A binder for this site on a PadR family transcriptional regulator from Gemmatimonadota had to satisfy three kinds of chemistry at once: a loop offering backbone hydrogen bonds and a tryptophan ring, a helix beginning with small residues, and charged side chains nearby. The starting binder was a nanobody, numbered here sequentially along its chain. All structures and binding outcomes below were computed, and none was measured.

Target: MKPHWFFILLSVSAAPRYGTAIQDDVRELSGGGVRLWPATLYGSIEQLVEQGWLEEVAEDKRPRGISGPERFYRATRAGRLALEREAARLDSLARVARTRLAVGGA

Starting nanobody: EVQLVESGGGLVQPGGSLRLSCAASGFTFRDYSMAWFRQAPGKEREFVAESYRGRRPYYGASVVGRFTMSRDDSKNTVYLQMNSLRAEDTAVYYCAAFDTESPYTSDIYWGQGTLVTVSS

Predicted starting complex, target first:
């Protein structure tokens, strides 16, 4: 999974998000290491929708209190499964790294 | 070697106009996203505008309707037309470039900046 796709899926996993909210979440979740400018953001969203991992929320199912031209996105079932698989892979790699760094006793 | 060179900054009165330019070299210009950012004293760098082929330019909320970004692939140059300037537009303006397939902050190319001062 592309690293910025991981952060997009993570951003929308708690609730549907619109584009600028996804930008903010990705910046925060990555510790500032990943920023999605509009072209990258919307290009990545299009790729994730084509992949079947992301979908646009129907107008009648938007979060309450938010109206206007904003397009909202959520993870599909397949997208949530892909996020879970990637999270498990990253957790396994982190465990290996911590084990190897602990060999020296510090 | 990647180079981004901004020009066109200066002193202008409120309500006035300026046109910034950014000449790029060292990469395949048409394949990169080009953007303008600005940084006022004591503030974080703020997104101003982005241009990428096949998409309409995108603008920050503080400048939409007043600024127009354009791109000339034959000259490897982007422009920022700034109209109806206000004192709060005073900042160093930076040109930036990155590959939309590698959206890491460490992979962004930055110019040296050009100062815009809006003062009566």
């Amino acid at each position: 999974m592309k690293p910025h796709w991981f952060f997009i899926l993570l951003s929308v996993s708690a609730a549907p998000r619109y584009g600028t909210a996804i930008q903010d979440d990705v910046r925060e979740l990555s510790g500032g290491g990943v920023r999605l400018w509009p072209a990258t953001l919307y290009g990545s969203i299009e790729q994730l929708v084509e992949q079947g991992w992301l979908e646009e929320v129907a107008e009648d199912k938007r979060p309450r209190g938010i109206s206007g031209p904003e397009r909202f996105y959520r993870a599909t079932r397949a997208g949530r499964l892909a996020l879970e698989r990637e999270a498990a892979r990253l957790d396994s790699l982190a465990r290996v790294a911590r084990t190897r760094l602990a060999v020296g006793g510090a | 070697e990647v180079q981004l060179v901004e020009s066109g900054g200066g002193l202008v009165q409120p309500g006035g106009s300026l046109r910034l330019s950014c000449a790029a070299s060292g990469f395949t210009f048409r394949d990169y996203s080009m953007a303008w950012f600005r940084q006022a004293p004591g503030k974080e760098r703020e997104f101003v505008a982005e241009s990428y082929r096949g998409r309409r330019p995108y603008y920050g909320a503080s400048v939409v309707g007043r600024f127009t970004m354009s791109r000339d692939d034959s000259k490897n140059t982007v422009y920022l037309q700034m109209n109806s300037l206000r004192a709060e537009d005073t900042a160093v303006y930076y040109c930036a470039a990155f590959d939309t397939e590698s959206p890491y902050t460490s992979d962004i190319y930055w110019g040296q900046g050009t100062l815009v001062t809006v003062s009566s």

Initially, the binder's framework and CDR3 surrounded the target's Trp37, while CDR2 met the helix from Pro38 to Glu46. CDR3 also ran along the target loop from Gly32 to Arg35. Each mutant was built from and compared with the best design so far, called the reference.

Consider Y58N/Y104L, which greatly worsened predicted binding. Tyr58 in CDR2 had rested against the target's Pro38 and Tyr42, and Tyr104 in CDR3 against its Val34. Removing both rings may have cost too much contact surface, but the mutant could not be placed reliably on the target, so neither edit could be blamed alone.

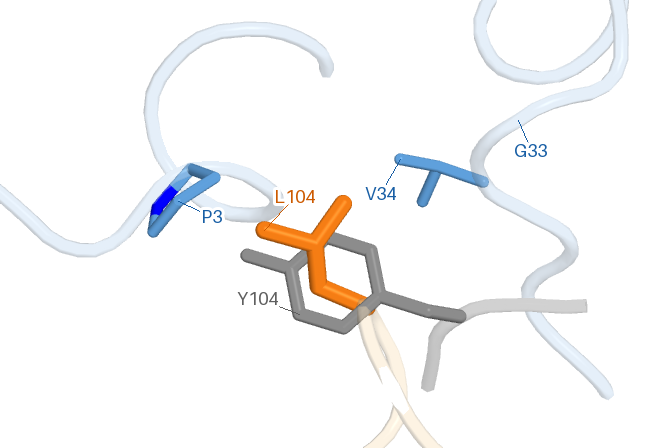
Y104L is shown near target Pro3, Gly33 and Val34, with the old side chain gray, the new one orange and the target's residues blue. Only one of the repeated predictions is pictured each time, with dashes for its possible hydrogen bonds; the text counts only contacts that most of the models share.

When E50L/Y52S was made in CDR2, predicted binding was far poorer. Glu50 had hydrogen-bonded to the backbone of the target's Ala39, against which Tyr52 packed. No dependable complex emerged. Backbone NH groups at the start of a helix often need an acceptor, and a plausible cause was that leucine could not supply one.

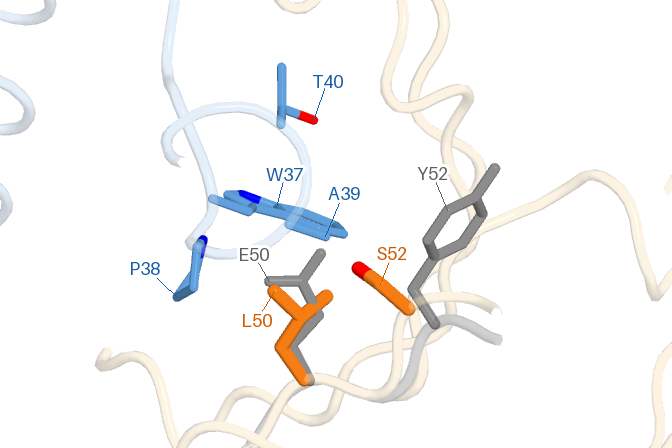
E50L/Y52S is overlaid on the earlier design's pose, beside target Trp37, Pro38, Ala39 and Thr40.

The effect of T100N/T105V on predicted binding was positive. In CDR3, Thr100 had only grazed the target, whereas Asn100 packed against its Thr40 and hydrogen-bonded to it. Val105 gave up threonine's hydrogen bond to the target's Gly32, but kept the backbone bond to Gly33 and packed against both Gly33 and Arg35. Closer fit at either position may have helped. This mutant became the reference.

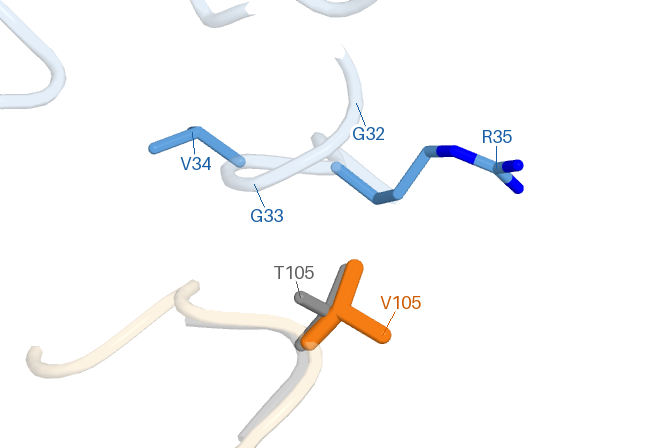
T105V is shown with target Gly32, Gly33, Val34 and Arg35.

The S33E/E50V/Y58I/F98Y mutant was predicted to engage the target far less strongly than the reference. It put a charge in CDR1 near the target's Ala39, removed the acceptor bonded to that residue, and altered the rings touching Pro38 and Trp37. Without a credible pose, the loss of Glu50 was only one suspect among several.

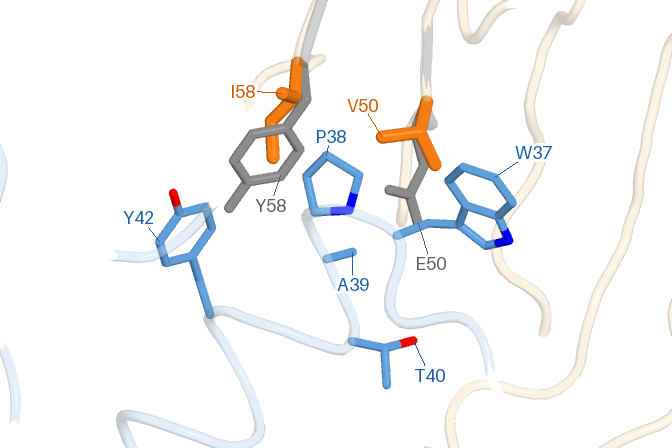
Y58I and E50V are overlaid on the earlier design's pose, near target Trp37, Pro38, Ala39 and Tyr42.

For R55I/N100D, modelled binding was weaker than that of the reference. Arg55 in CDR2 had formed a salt bridge with the target's Glu46, which isoleucine could not replace. Asp100 lost asparagine's hold on the target's Thr40 and only brushed His4. Two polar interactions thus disappeared together, and either could have mattered.

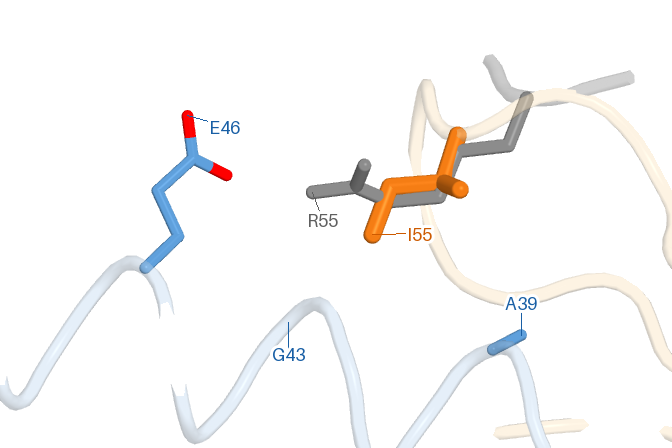
R55I is shown with target Ala39, Gly43 and Glu46.

Introducing Y52D/Y104I weakened predicted binding. Asp52 scarcely reached the target's Ala39, and Ile104 lost the packing that tyrosine had made with Pro3 and Val34. A carboxylate is a poor partner for a methyl group, and isoleucine probably lacked the reach of a ring.

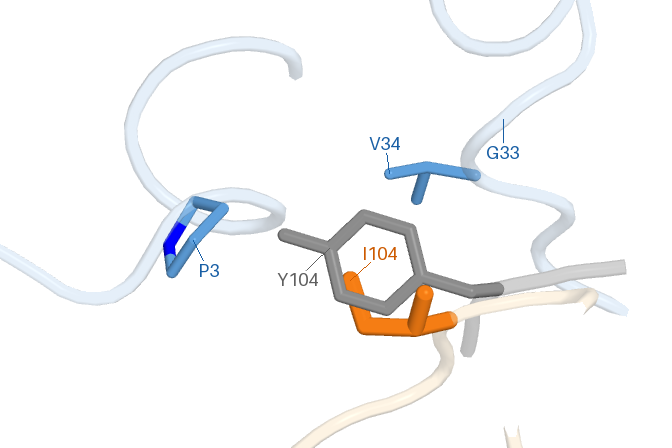
Y104I is shown with target Pro3, Gly33 and Val34.

Consider next Y52T/I108V, which left predicted binding about the same. Thr52 still packed against the target's Ala39, suggesting that a small side chain could serve there. Val108 in CDR3 settled against the target's Trp37, which isoleucine had only skimmed, while other contacts were both gained and lost. The reference was retained.

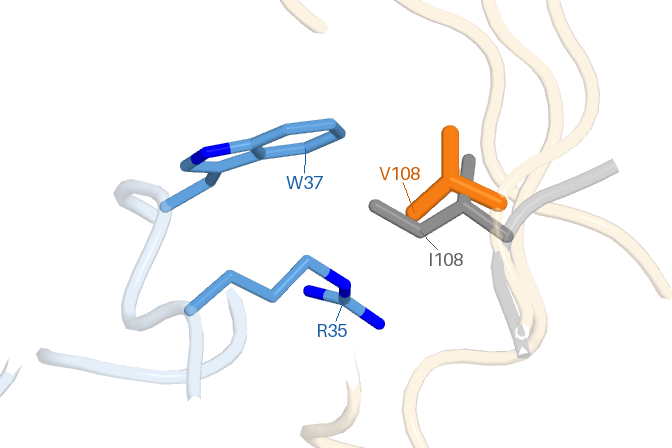
I108V is shown with target Arg35 and Trp37.

When F98H/N100L was made, predicted binding was comparable. His98 in CDR3 kept a ring against the target's Trp37 and added a hydrogen bond to Thr40. Leu100 packed against Thr40 but could not hydrogen-bond through its side chain. One polar contact may simply have replaced the other, and the edits were not kept.

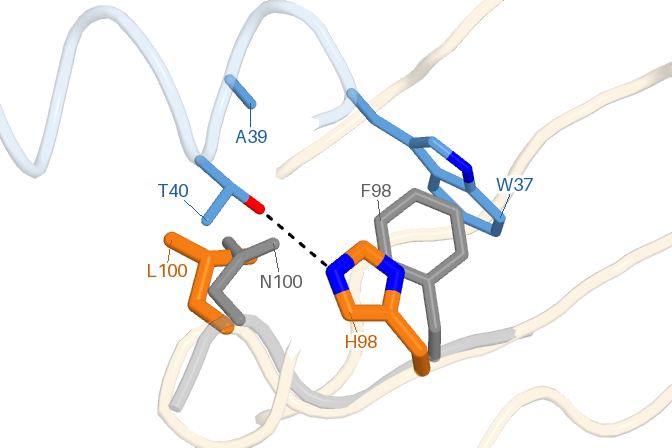
N100L and F98H are shown with target Trp37, Ala39 and Thr40.

The effect of S33L/E50L/Y58G/Y104L on predicted binding was strongly negative. The edits added bulk near the target's Ala39, removed the acceptor for its backbone, and stripped away the rings covering Pro38 and Val34. The mutant found no convincing pose, like the earlier ones lacking Glu50, although each had carried other edits too.

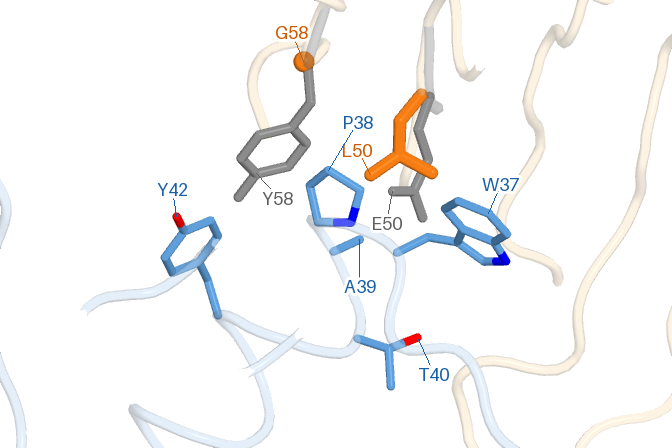
E50L and Y58G are overlaid on the earlier design's pose, near target Trp37, Pro38, Ala39 and Tyr42.

The Y52I/Y58H mutant was expected to engage the target much less strongly than the reference. Both tyrosines had packed on the target's helix, together covering Pro38, Ala39 and Tyr42. The more polar histidine may have suited this patch poorly, but no trustworthy complex was available to test that idea.

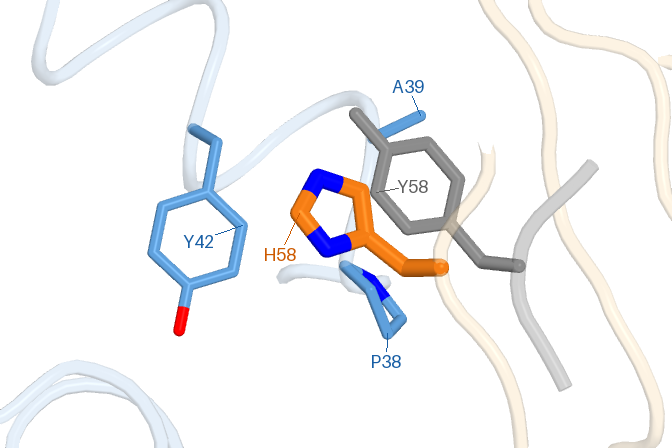
Y58H is shown with target Pro38, Ala39 and Tyr42.

For F98Y/P103G, modelled binding was stronger than that of the reference. Tyr98 stayed against the target's Trp37. Gly103 in CDR3 surrendered proline's packing on His4, Val34, Leu36 and Thr40 of the target, yet kept the backbone hydrogen bond to Arg35. The binder's Asn100 gained a bond to the Thr40 backbone, while its Glu101 lost a salt bridge to Lys2. The contacts did not readily explain the gain, though glycine may have let the loop relax. Both edits were carried forward.

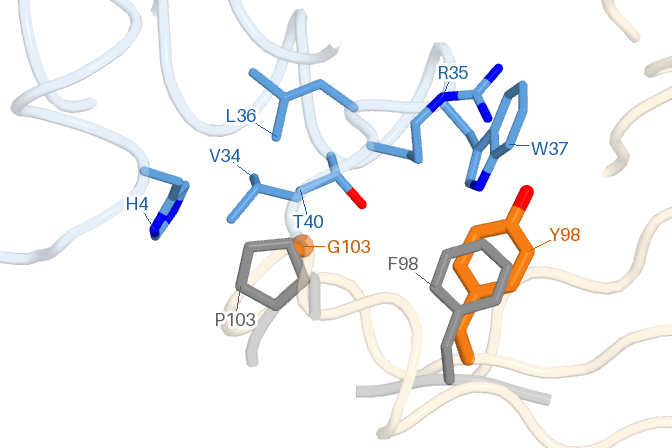
P103G and F98Y are shown with target His4, Val34, Arg35, Leu36, Trp37 and Thr40.

Introducing S33A/Y58V/N100I/Y104W strengthened predicted binding. The larger ring of Trp104 covered the target's Gly33 as well as Pro3 and Val34. Ile100 packed against Ala39 and Thr40 without asparagine's hydrogen bonds, and the binder's Ala33 remained peripheral. Val58 kept the target's Pro38 but released Tyr42, which Arg55 took up, so position 58 did not strictly need a ring. Salt bridges also formed from the binder's Glu44 and Glu101 to the target's Arg27 and Lys2, respectively. No single edit could be credited, and all four entered the reference.

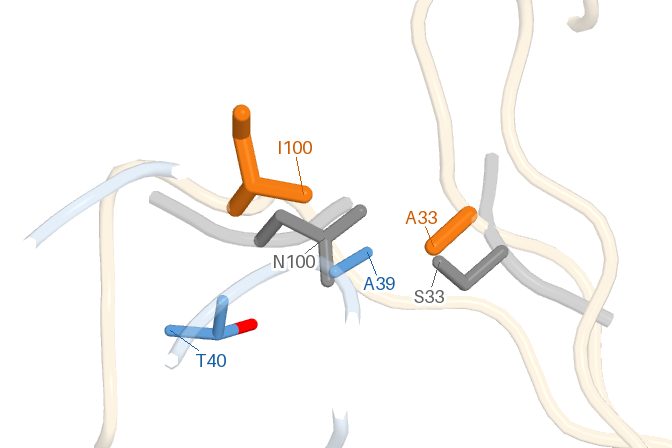
N100I and S33A are shown with target Ala39 and Thr40.

Consider Y52W/I100S, which sharply worsened predicted binding. Trp52 touched more of the target's helix, reaching Thr40 and Gly43, but Ser100 lost the packing on Ala39 and Thr40 and instead bonded through its backbone to His4. The binder's Glu50 and Arg55 came away from Pro38 and Tyr42. The bulky indole may have displaced its neighbors.

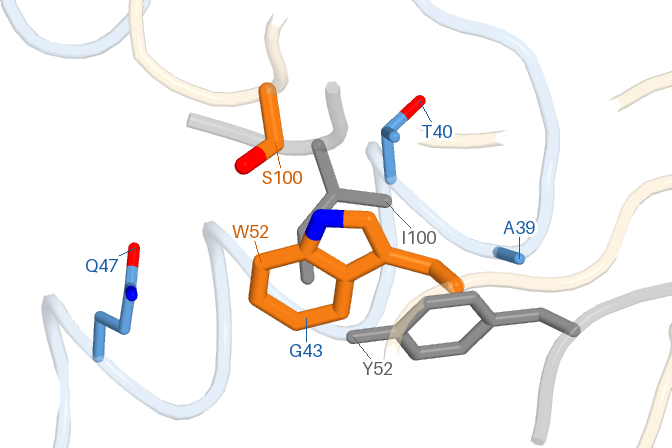
Y52W/I100S is shown with target Ala39, Thr40, Gly43 and Gln47.

When I100L/V105R was made, predicted binding was much poorer. Leu100 kept the target's Ala39 but lost Thr40. Arg105 made no lasting contact, and the backbone bonds from CDR3 to the target's Gly33 and Arg35 both vanished. Since leucine had been tolerated earlier, the likelier cause was the long, positive side chain placed near Arg35.

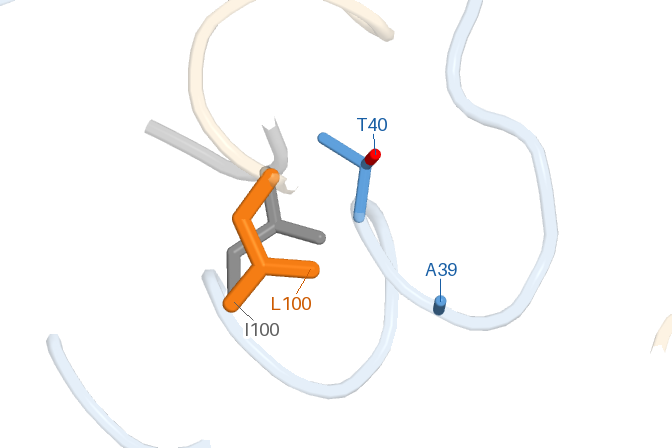
I100L is shown with target Ala39 and Thr40.

The effect of R55Q/Y98F on predicted binding was markedly negative. Phe98 still lay against the target's Trp37, but Gln55 lost both the salt bridge to Glu46 and the packing on Tyr42. Arginine offers charge and reach together, and their loss was the most evident explanation, although the missing tyrosine hydroxyl could have contributed.

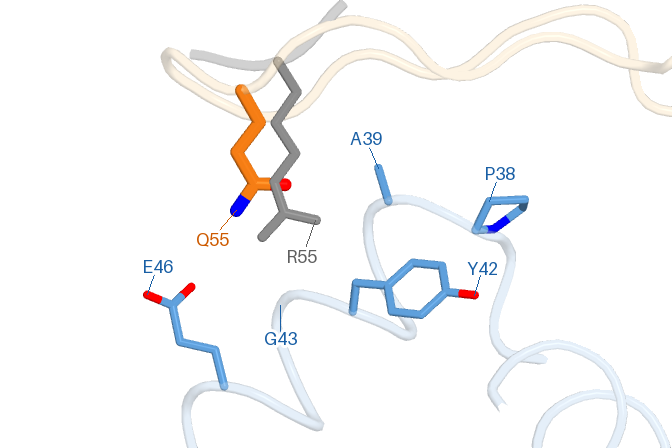
R55Q is shown with target Pro38, Ala39, Tyr42, Gly43 and Glu46.

The E50W/R55V/I100R/G103Q mutant was predicted to engage the target far more weakly than the reference. It removed the side chains bonded to the target's Ala39 and Glu46, put a charge where isoleucine had packed on Thr40, and enlarged the glycine paired with Arg35. No reliable pose remained from which to separate these effects.

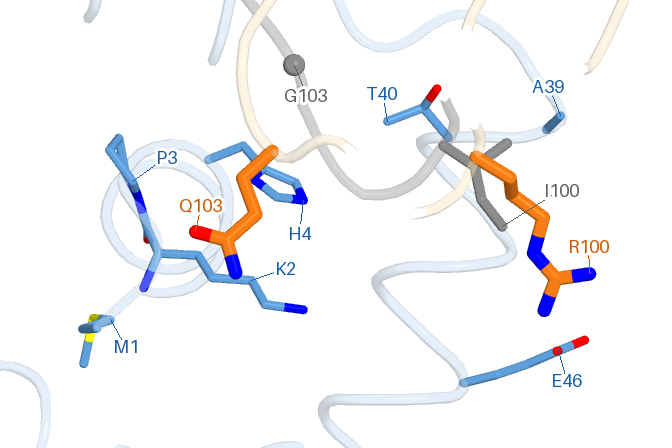
I100R and G103Q are overlaid on the earlier design's pose, near target Lys2, Pro3, His4, Ala39 and Thr40.

For P57A/W104Y, modelled binding was on par with that of the reference, which was kept. Neither residue at position 57 in CDR2 made persistent contact. Tyr104 lost the target's Gly33 but still covered Pro3 and Val34, suggesting that either aromatic ring was sufficient.

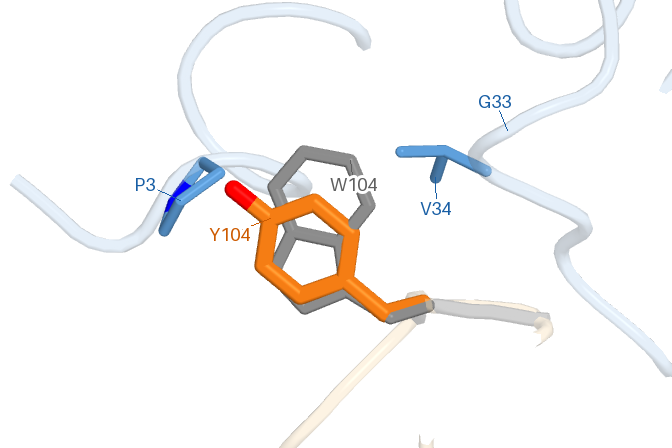
W104Y is shown with target Pro3, Gly33 and Val34.

Introducing E50D/E101D left predicted binding essentially unchanged. Asp50 preserved the hydrogen bond to the target's Ala39 backbone, and Asp101 kept glutamate's salt bridge to Lys2 and hydrogen bond to Gln47. The carboxylates apparently mattered more than chain length. The bridge from the binder's Glu44 to the target's Arg27 disappeared at no net cost. The reference stood.

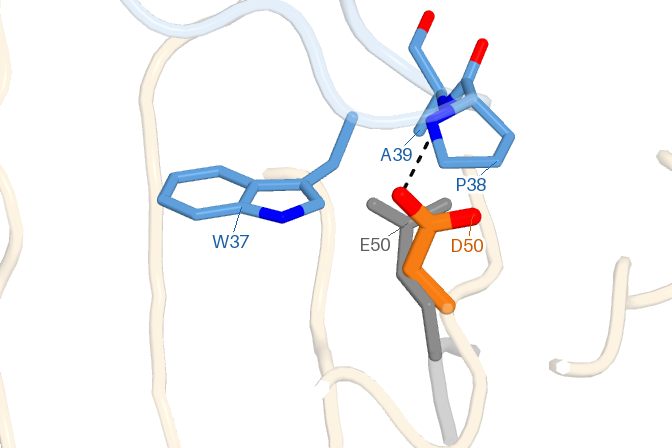
E50D is shown with target Trp37, Pro38 and Ala39.

Consider I100A/G103K/V105S/I108L, which greatly worsened predicted binding. Lys103 and Ser105 lost the backbone bonds to the target's Arg35 and Gly33, and the binder's Glu101 lost both partners. Leu108 gained packing on the target's Trp37, and Ala100 traded packing on Thr40 for a backbone hydrogen bond. These gains evidently did not offset the loosening of CDR3 from the target loop.

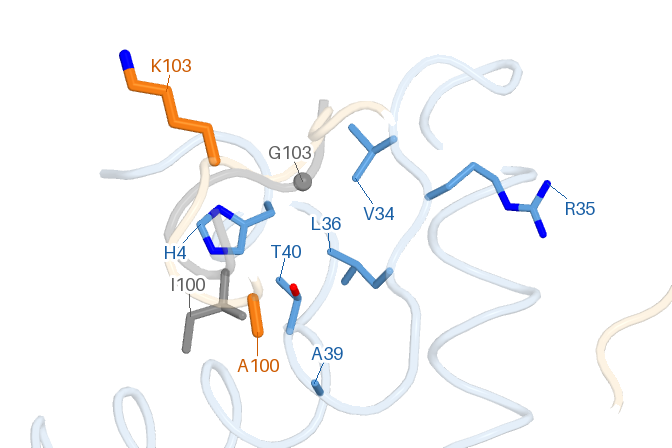
I100A and G103K are shown with target His4, Val34, Arg35, Leu36, Ala39 and Thr40.

The best design overall therefore carried S33A/Y58V/F98Y/T100I/P103G/Y104W/T105V. Its predicted binding was far better than that of the starting nanobody, although its interface was modelled with only moderate confidence.

Final nanobody: EVQLVESGGGLVQPGGSLRLSCAASGFTFRDYAMAWFRQAPGKEREFVAESYRGRRPVYGASVVGRFTMSRDDSKNTVYLQMNSLRAEDTAVYYCAAYDIESGWVSDIYWGQGTLVTVSS

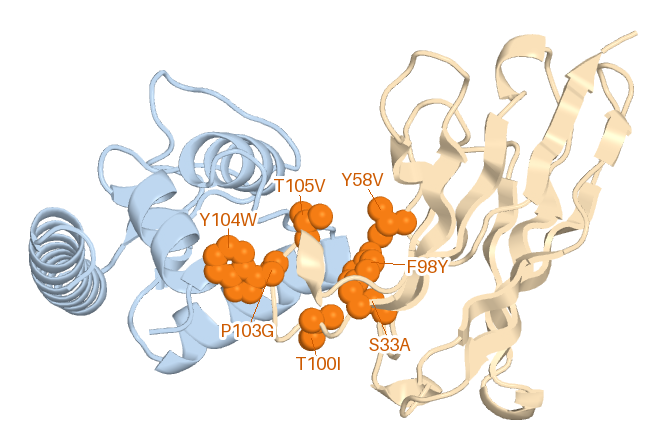
The whole final complex is shown with the target pale blue, the binder pale orange and the side chains that differ from the start as orange spheres.

Along the target's helix, the predictions favored a carboxylate at binder position 50 for the Ala39 backbone, and arginine at 55 for Glu46 and Tyr42. Tyrosine or threonine served at 52, tyrosine or valine at 58 against Pro38, and isoleucine at 100 against Ala39 and Thr40, where asparagine and leucine had also been accommodated. The target's Trp37 was met by aromatic rings, from the binder's Phe37 and Phe47 and from position 98.

Along the target's loop, the predictions favored backbone pairing through Gly103 and Val105, with tryptophan or tyrosine between them to cover Pro3 and Val34. An acid at 101 complemented the target's Lys2 and Gln47. They disfavored mutants with nonpolar residues at 50, without Arg55, with aliphatic residues at 104, or with long polar or positive side chains at 103 or 105. Because edits always came in groups, these preferences remained inferences about individual positions.